Target, a cupin type-2 domain-containing protein from Bacteroidota: MEPNSLTVLDLGDLTQAVTTYTNLSLAAVNDHVVKVSVMTEPYHWHYHPNSDETFIMIEGVLLIDLETETIELQPGQLVTIPKNRIHRTRPKGERSVNLTVEHSDIETVSVDGAGL

Starting binder, an antibody Fv: VH: EVQLLESGGGLVQPGGSLRLSCAASGFTFLVYAMSWVRQAPGKGLEWVSSITGVLRNTYYADSVKGRFTISRDNSKNTLYLQMNSLRAEDTAVYYCARAIEQGGYKSLLMDVWGQGTTVTVSS VL: QAVLTQPASLSASPGASASLTCTLRSGISVGGYSIYWYQQKPGSPPQYLLRYYSDSSKQQGSGVPSRFSGSKDASANAGILLISGLQSEDEADYYCMISHNYTNVFGGGTKLTVL

The predicted pose of the binder on its target:
């Protein structure tokens, strides 16, 4: 008997003291999950073959690099990266906090290559 | 301030059962994965089992599949390990650890560890 | 064949450097995995040191001195923990670990002696 659906979570409380790259799964929504990511370093180039990924910006600025452009995500903005789209994420500056919404069984395929 | 306190270890005969508990405090237990890691006397570390936070998905080392069951009670901030059909080779210190998912790799970094509880399986 | 192989022991002098290896078995490429490192002193639980995937994807554990660093040797299919400026307090057991699909595998550990 887990009362997870009625637990109020405070993002400030969960992330304010976090100083290293950290992901936490916050809530299940059917077959999707809401996560919080505190980024203190770039995440490498990758894609997800089985899930879109929605980024919702909370604190700081997130840079989402695509093969041909970079998306700059400011607090209060969101964007969905479609499945199979090669991307990477990095904080603009030392630290950023964002939510993601994605399939609970999301797969990640690393893109290994010089310069990427 | 983050604390993990294992309990429930002891002496048990082969074929017996034992349930370990890990009381967690100082963090929001619900959103963290949790792990059990054991260390036999004079030996190295062996990962035993993990359970995810809100999704409560469970994973086991091959050496314990079918015999051990990991569970959690998020209302009590407590992690459990039910150990059945115990064998002499299960003799170890059992550590409870808090785990952080790393970057979508389905990777678990065990960042905070308890002091362990000793399980001895002998006749 | 063990998934991760570490030498059982290593000795080094104070002030020198120690290079601890963690070799992945044939069929598993070190390039595809973050290598996690843990330190354990006698009578104590392990403590997280650092993670290394690449120079652009690595993490130092909280309070871990910068003289601890990670790298990889692709030709040896190995993760490397480098400890520079060795101090007597660095004498401990060191474990590498990989994590994949929410399952974890530790190496056998290396006992580092500082003489």
């Amino acid at each position: 008997m887990e009362p997870n659906s009625l637990t109020v979570l405070d993002l400030g409380d969960l992330t304010q003291a976090v100083t290293t790259y950290t992901n936490l799964s916050l809530a299940a929504v059917n077959d999707h999950v809401v996560k919080v990511s505190v980024m203190t370093e770039p995440y490498h180039w990758h894609y997800h073959p089985n899930s879109d990924e929605t980024f919702i910006m909370i604190e700081g600025v997130l840079l989402i690099d695509l093969e041909t452009e970079t998306i700059e995500l400011q607090p209060g903005q969101l964007v969905t990266i479609p499945k199979n789209r090669i991307h990477r994420t990095r904080p603009k500056g030392e630290r950023s906090v964002n939510l993601t919404v994605e399939h609970s069984d999301i797969e990640t395929v690393s893109v290994d290559g010089a310069g990427l | 301030e983050v604390q993990l306190l294992e309990s429930g270890g002891g002496l048990v005969q082969p074929g017996g059962s034992l349930r370990l508990s890990c009381a967690a405090s100082g963090f929001t237990f619900l959103v963290y994965a949790m792990s059990w890691v054991r260390q036999a006397p004079g030996k190295g570390l062996e990962w035993v089992s993990s359970i995810t936070g809100v999704l409560r998905n469970t994973y086991y080392a091959d050496s314990v599949k079918g015999r051990f069951t990991i569970s959690r009670d998020n209302s009590k901030n407590t992690l459990y390990l039910q150990m059945n059909s115990l064998r002499a080779e299960d003799t170890a210190v059992y550590y409870c650890a808090r785990a952080i998912e790393q970057g979508g790799y389905k990777s678990l970094l065990m960042d905070v560890w308890g002091q362990g509880t000793t399980v001895t399986v002998s006749s | 064949q063990a998934v991760l192989t570490q030498p059982a022991s290593l000795s080094a002098s104070p002030g020198a450097s120690a290079s601890l290896t963690c070799t992945l078995r044939s069929g598993i490429s070190v390039g595809g995995y973050s290598i996690y490192w843990y330190q354990q002193k006698p009578g104590s639980p392990p403590q997280y040191l650092l993670r290394y995937y690449s120079d652009s994807s690595k993490q130092q554990g909280s309070g871990v001195p910068s003289r601890f660093s990670g790298s990889k040797d692709a030709s040896a299919n190995a993760g490397i923990l480098l400890i520079s400026g060795l101090q007597s307090e660095d004498e401990a057991d060191y474990y590498c670990m990989i994590s994949h699909n929410y399952t974890n595998v530790f190496g056998g550990g290396t006992k580092l002696t500082v003489l």

The site spans a target strand from Thr22 to Ala28, nearby Lys35, and loop residues including Glu41, Tyr43 and His44. The prefixes H: and L: mark the binder's heavy and light chains, and unprefixed residues are the target's. Numbering is sequential along each chain.

All structures and binding effects here are computed, not measured. Each round alters the baseline, the best design so far, and its changes are kept only if they improve on it.

Round 1 makes H:G103L/G104E/Y105W. H:Tyr105 rests against Tyr43, while the two glycines only graze the target. Is this set tolerated without loss of affinity?

Result: Yes, predicted affinity is about unchanged, and the baseline stays. H:Leu103 meets Tyr21 and Glu41, H:Glu104 brushes Tyr43, and H:Trp105 lies along Ile106, Glu107 and Thr108. These gains may be offset by H:Arg56 losing its packing against Glu2.

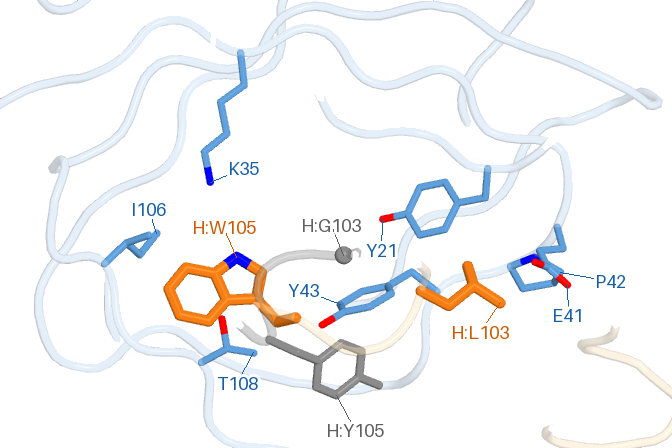
H:G103L/Y105W near Tyr21, Glu41, Tyr43 and Ile106, with old side chains gray, new ones orange and target residues blue. In every panel, a dashed line is a polar contact in that particular model; only those that persist from model to model count as bonds in the text.

Round 2 combines H:L30S/K106G with L:N104S. H:Leu30 contacts Asn4 and Thr7, H:Lys106 skims Asp105 and Ile106, and L:Asn104 has no lasting contact. Does this variant retain less affinity than the baseline?

Result: No, it is predicted to retain about the same. None of the new residues engages the target, which suggests that the lost contacts contribute little here.

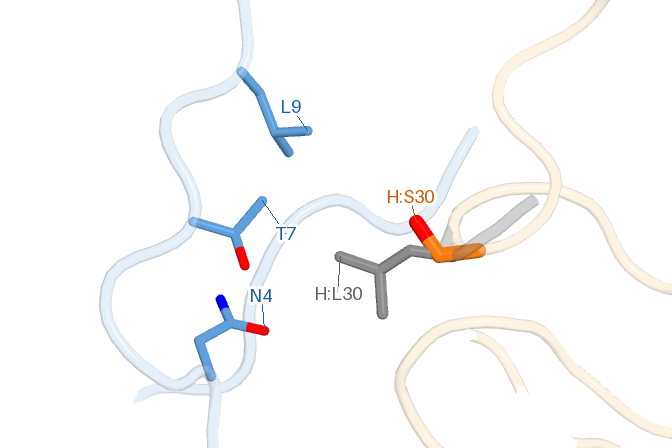
H:L30S beside Asn4, Thr7 and Leu9.

Round 3 makes H:G104E alone, in CDR-H3, where the glycine lightly touches Asn23, Tyr43 and Thr108. Does it hurt or help binding?

Result: It helps predicted binding and becomes the baseline. H:Glu104 only grazes Tyr43 and His44, but H:Gln102 now packs against Tyr21, and H:Tyr105 gains hydrogen bonds to Tyr43 and His48. The benefit probably comes from reseating the loop, an effect the accompanying changes in round 1 may have masked.

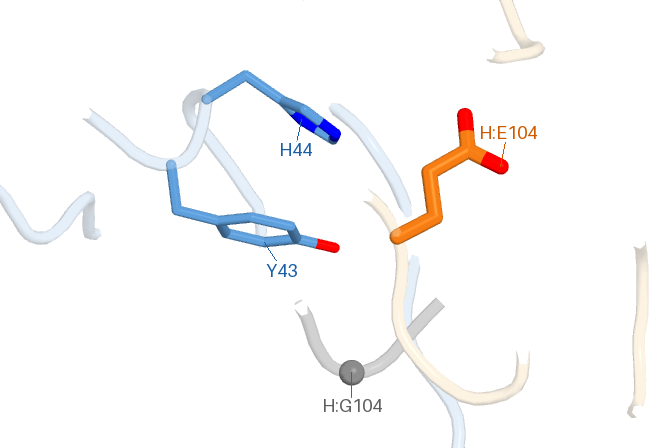
H:G104E near Tyr43 and His44, with the old binder laid onto the new pose.

Round 4 makes H:Y105G. The tyrosine packs among Tyr43, His48, Ile106 and Thr108, hydrogen-bonds to His48 and Glu53, and bonds to Tyr43 through its backbone. How would removing its side chain affect the interaction?

Result: By prediction, it would hardly change. The backbone bond survives, H:Glu101 and H:Gly103 gain contacts with Asn23, and H:Glu104 settles against Tyr43. These neighbours seem to compensate for the missing ring.

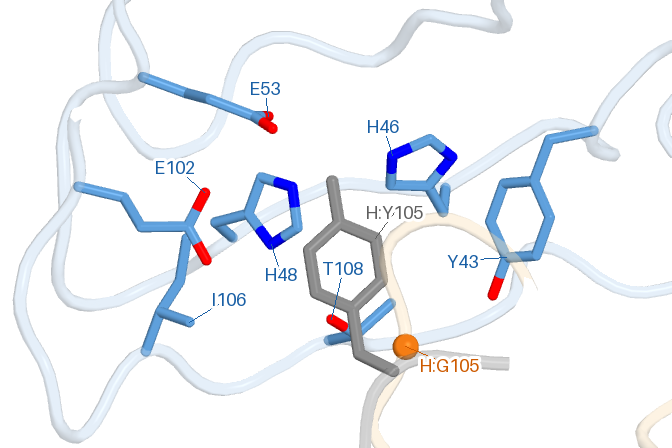
H:Y105G among Tyr43, His48, Glu53 and Ile106.

Round 5 makes H:K106I, replacing a lysine that hydrogen-bonds to the backbone of target Ile106. Does this leave the target bound more firmly?

Result: No, less firmly in the model. The new isoleucine contacts Tyr43 and Thr108, but the pose shifts and H:Tyr105 loses its bonds to Tyr43 and His48. A side chain that branches so near the backbone may pull the loop out of place.

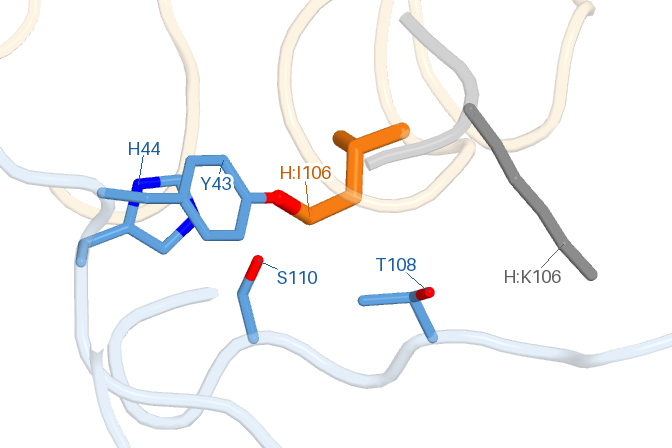
H:K106I near Tyr43 and Thr108, with the old binder laid onto the new pose.

Round 6 combines H:A33P/Y105G with L:S57A. H:Ala33 has no stable target contact, H:Tyr105 sits as described in round 4, and L:Ser57 skims Glu41, Pro42 and His44. Is the combination tolerated without loss of affinity?

Result: Yes, and predicted affinity even improves, so all three changes enter the baseline. H:Gly105 keeps the backbone bond to Tyr43, while H:Gly103 and H:Glu104 gain backbone bonds to Asn23 and Tyr43, respectively. H:Pro33 stays off the target, and L:Ala57 only brushes Pro42. Since H:Y105G alone is neutral, one or both partners probably matter, but their shares cannot be separated.

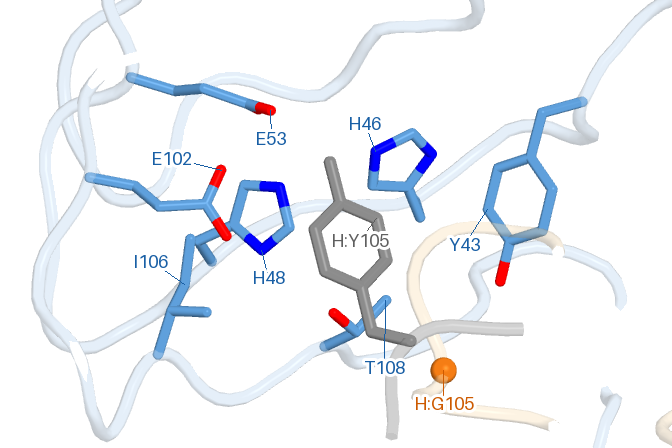
H:Y105G beside Tyr43, His46, His48 and Glu53.

Round 7 makes L:Y53W in CDR-L2, where the tyrosine leans on His44. Does this variant retain less affinity than the baseline?

Result: No, its computed affinity is much the same. Tryptophan keeps the His44 contact and reaches Ser110, but H:Leu55 leaves Ala28 and Val33, and H:Glu104 loses its backbone bond to Tyr43. Gains and losses may cancel.

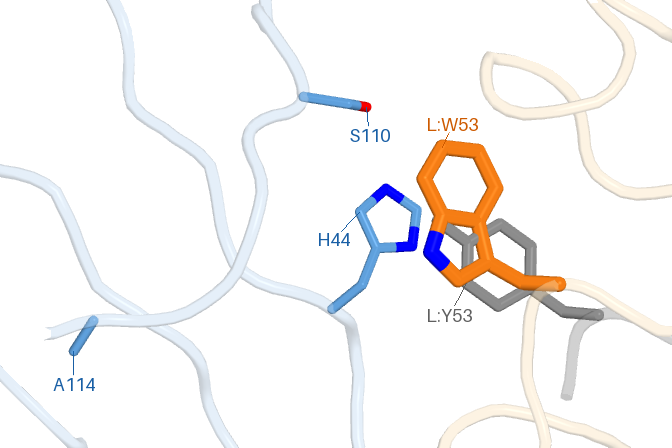
L:Y53W beside His44 and Ser110.

Round 8 makes L:G32L, at a CDR-L1 glycine with no persistent target contact. Does it hurt or help binding?

Result: Neither, according to the prediction. Leucine reaches Ser110, while the backbone bond from H:Glu104 to Tyr43 disappears. A small polar serine probably offers leucine little hydrophobic surface to bury.

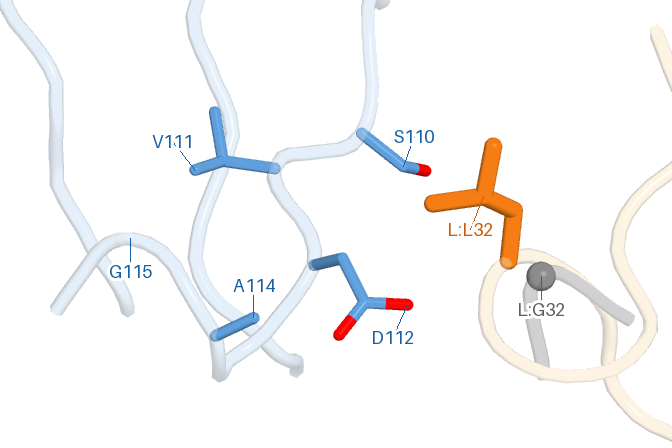
L:G32L near Ser110, Val111 and Asp112.

Round 9 combines H:K106Y with L:G31W/H100W. H:Lys106 bonds to the backbone of target Ile106, and neither light-chain residue holds a contact. How would these changes affect the interaction?

Result: They are expected to leave its strength about the same. H:Tyr106 packs against Ile106, L:Trp31 grazes Gly113, and L:Trp100 stays clear. In this combination, packing seems able to stand in for the lysine's hydrogen bond.

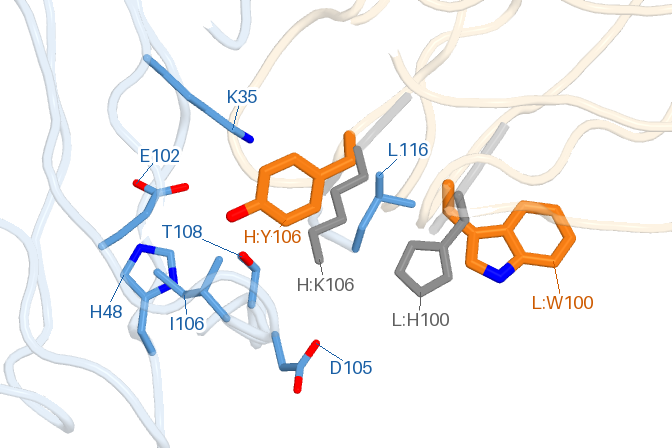
H:K106Y and L:H100W with target Asp105, Ile106 and Leu116.

Round 10 makes H:G103K, at the CDR-H3 glycine whose backbone hydrogen-bonds to Asn23. Is the target then held more firmly?

Result: No, it is predicted to be held far less firmly. The lysine forms a salt bridge with Glu53 and contacts Tyr43 and Thr108, but the pose shifts, and both this position and H:Glu101 lose their bonds to Asn23. The new charge pair apparently cannot repay that loss. Leucine is tolerated here in round 1, but that baseline lacks these bonds.

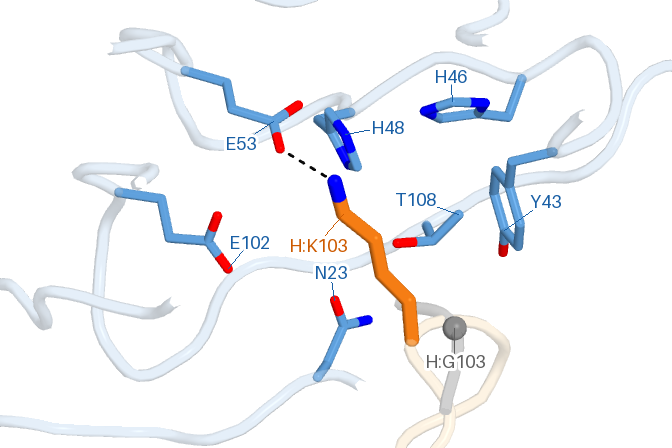
H:G103K near Asn23, Tyr43 and Glu53, with the old binder laid onto the new pose.

Round 11 makes L:Y53D, removing the ring that rests on His44. Is it tolerated without loss of affinity?

Result: Yes, with modelled affinity about unchanged. Aspartate hydrogen-bonds to His44 instead. Histidine is both aromatic and polar, which may explain why tyrosine, tryptophan and aspartate all serve.

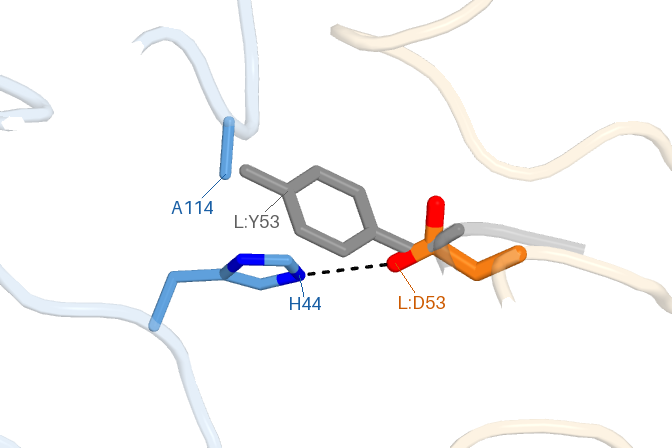
L:Y53D near His44 and Ala114.

Round 12 makes L:H100R in CDR-L3, where the histidine has no sustained contact with the target. Does this variant retain less affinity than the baseline?

Result: No, it is predicted to hold more, and it becomes the baseline. Arginine makes no stable target contact either, so the contacts do not explain the gain.

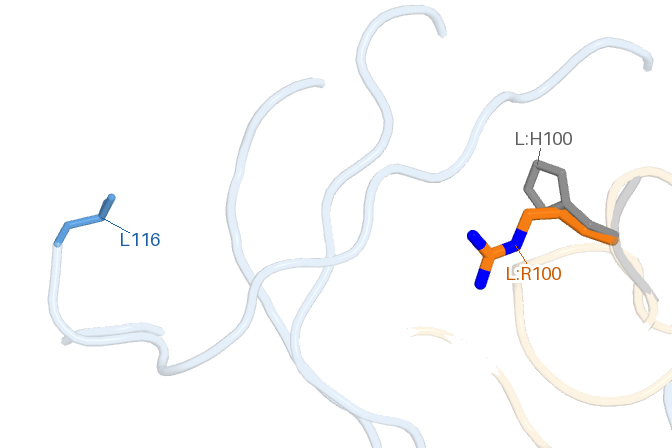
L:H100R with target Leu116.

Round 13 combines H:R56N/E101N with L:K58D. H:Arg56 is off the target in this baseline, H:Glu101 pairs backbones with Asn23 and forms a salt bridge with Lys35, and the L:Lys58 backbone bonds to Glu41. Does the set hurt or help binding?

Result: It hurts predicted binding. H:Asn101 keeps Asn23 but loses the salt bridge, L:Asp58 only skims Glu41, and H:Asn56 makes no contact. The missing charge pair and an acid placed near Glu41 are both plausible causes, though neither is tested alone.

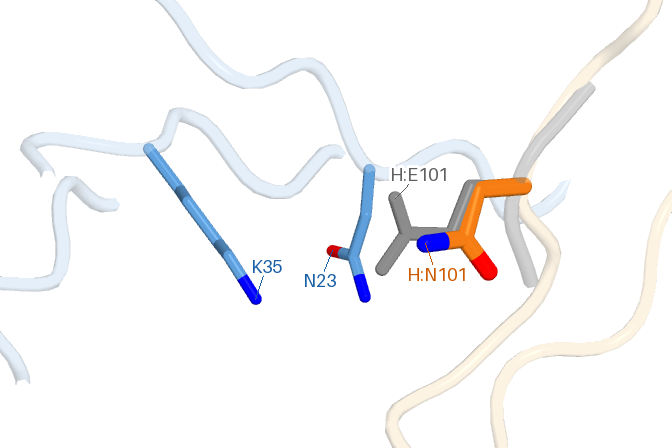
H:E101N beside Asn23 and Lys35.

Round 14 makes H:Q102T. This CDR-H3 glutamine hydrogen-bonds to Thr20 and to the backbone of Tyr21. How would threonine alter the interaction?

Result: It would weaken it, the model predicts. The Tyr21 bond remains, but the Thr20 bond goes, as does the packing of H:Glu104 against Thr108. Threonine is probably too short to reach both of glutamine's partners.

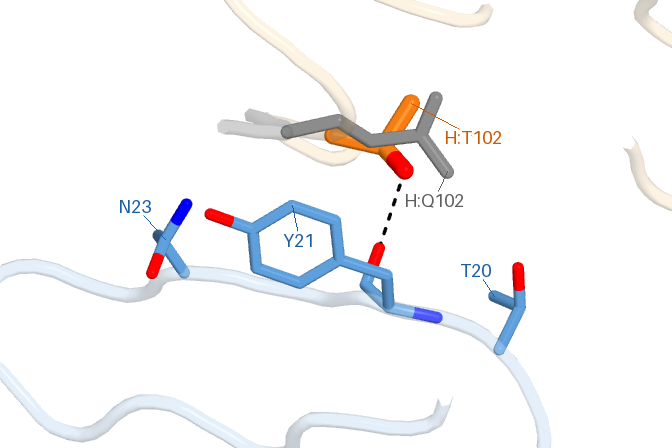
H:Q102T beside Thr20, Tyr21 and Asn23.

Round 15 makes H:L55W in CDR-H2, where leucine nestles against Ala28 and Val33. Does this leave the target more firmly bound?

Result: No, computed binding is weaker. Tryptophan keeps both contacts and adds Ser104, but neighbouring H:Val54 loses Ser25. The bulkier ring may lift the loop from the strand.

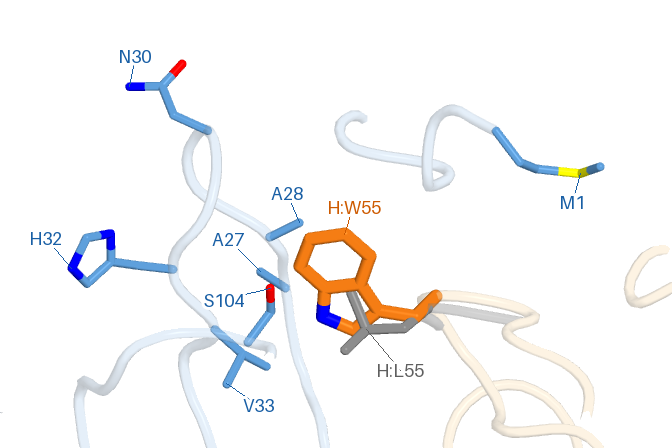
H:L55W near Ala28, Val33 and Ser104.

The best design overall comes from round 12 and carries H:A33P/G104E/Y105G with L:S57A/H100R. Its predicted binding is far better than that of the start, and its interface is modelled with confidence.

Final binder: VH: EVQLLESGGGLVQPGGSLRLSCAASGFTFLVYPMSWVRQAPGKGLEWVSSITGVLRNTYYADSVKGRFTISRDNSKNTLYLQMNSLRAEDTAVYYCARAIEQGEGKSLLMDVWGQGTTVTVSS VL: QAVLTQPASLSASPGASASLTCTLRSGISVGGYSIYWYQQKPGSPPQYLLRYYSDSAKQQGSGVPSRFSGSKDASANAGILLISGLQSEDEADYYCMISRNYTNVFGGGTKLTVL

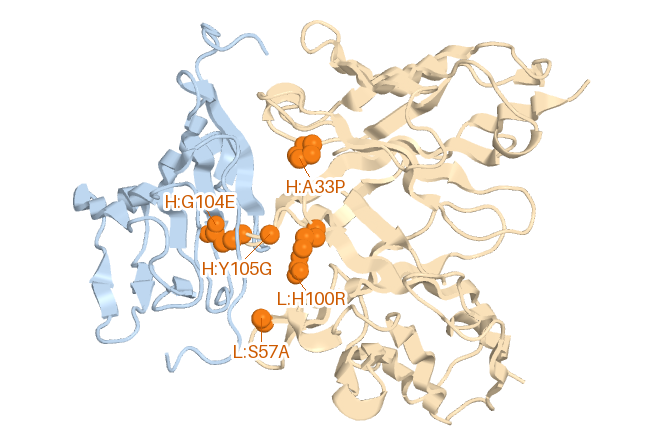
The final complex, with the target pale blue, the binder pale orange and side chains that differ from the start as orange spheres.

For this target, the predictions favor a CDR-H3 that fits closely through its backbone. They prefer an acid at H:101, pairing with Asn23 and facing Lys35, and a long polar side chain at H:102 to reach Thr20 and Tyr21. Glycine suits H:103, against Asn23, and glutamate suits H:104, among Tyr43, His46, His48 and Thr108, despite the like charge of nearby Glu53. H:105 can bond to Tyr43 without any side chain.

Around that loop, H:Val31, H:Tyr32, H:Val54 and H:Leu55 provide largely hydrophobic packing from Leu24 to Ala28. L:Arg51 and the L:Lys58 backbone hold Glu41, while L:53 accepts an aromatic or acidic partner for His44. Arginine is favored at L:100 for reasons that remain unclear, and H:Pro33 and L:Ala57 are supported only as a set with H:Gly105.

The predictions argue against lysine at H:103 most strongly, and also against threonine at H:102, isoleucine at H:106, tryptophan at H:55 and the combined charge changes of round 13. They favor keeping CDR-H3 seated on Asn23 and Tyr43 over adding contacts that displace it.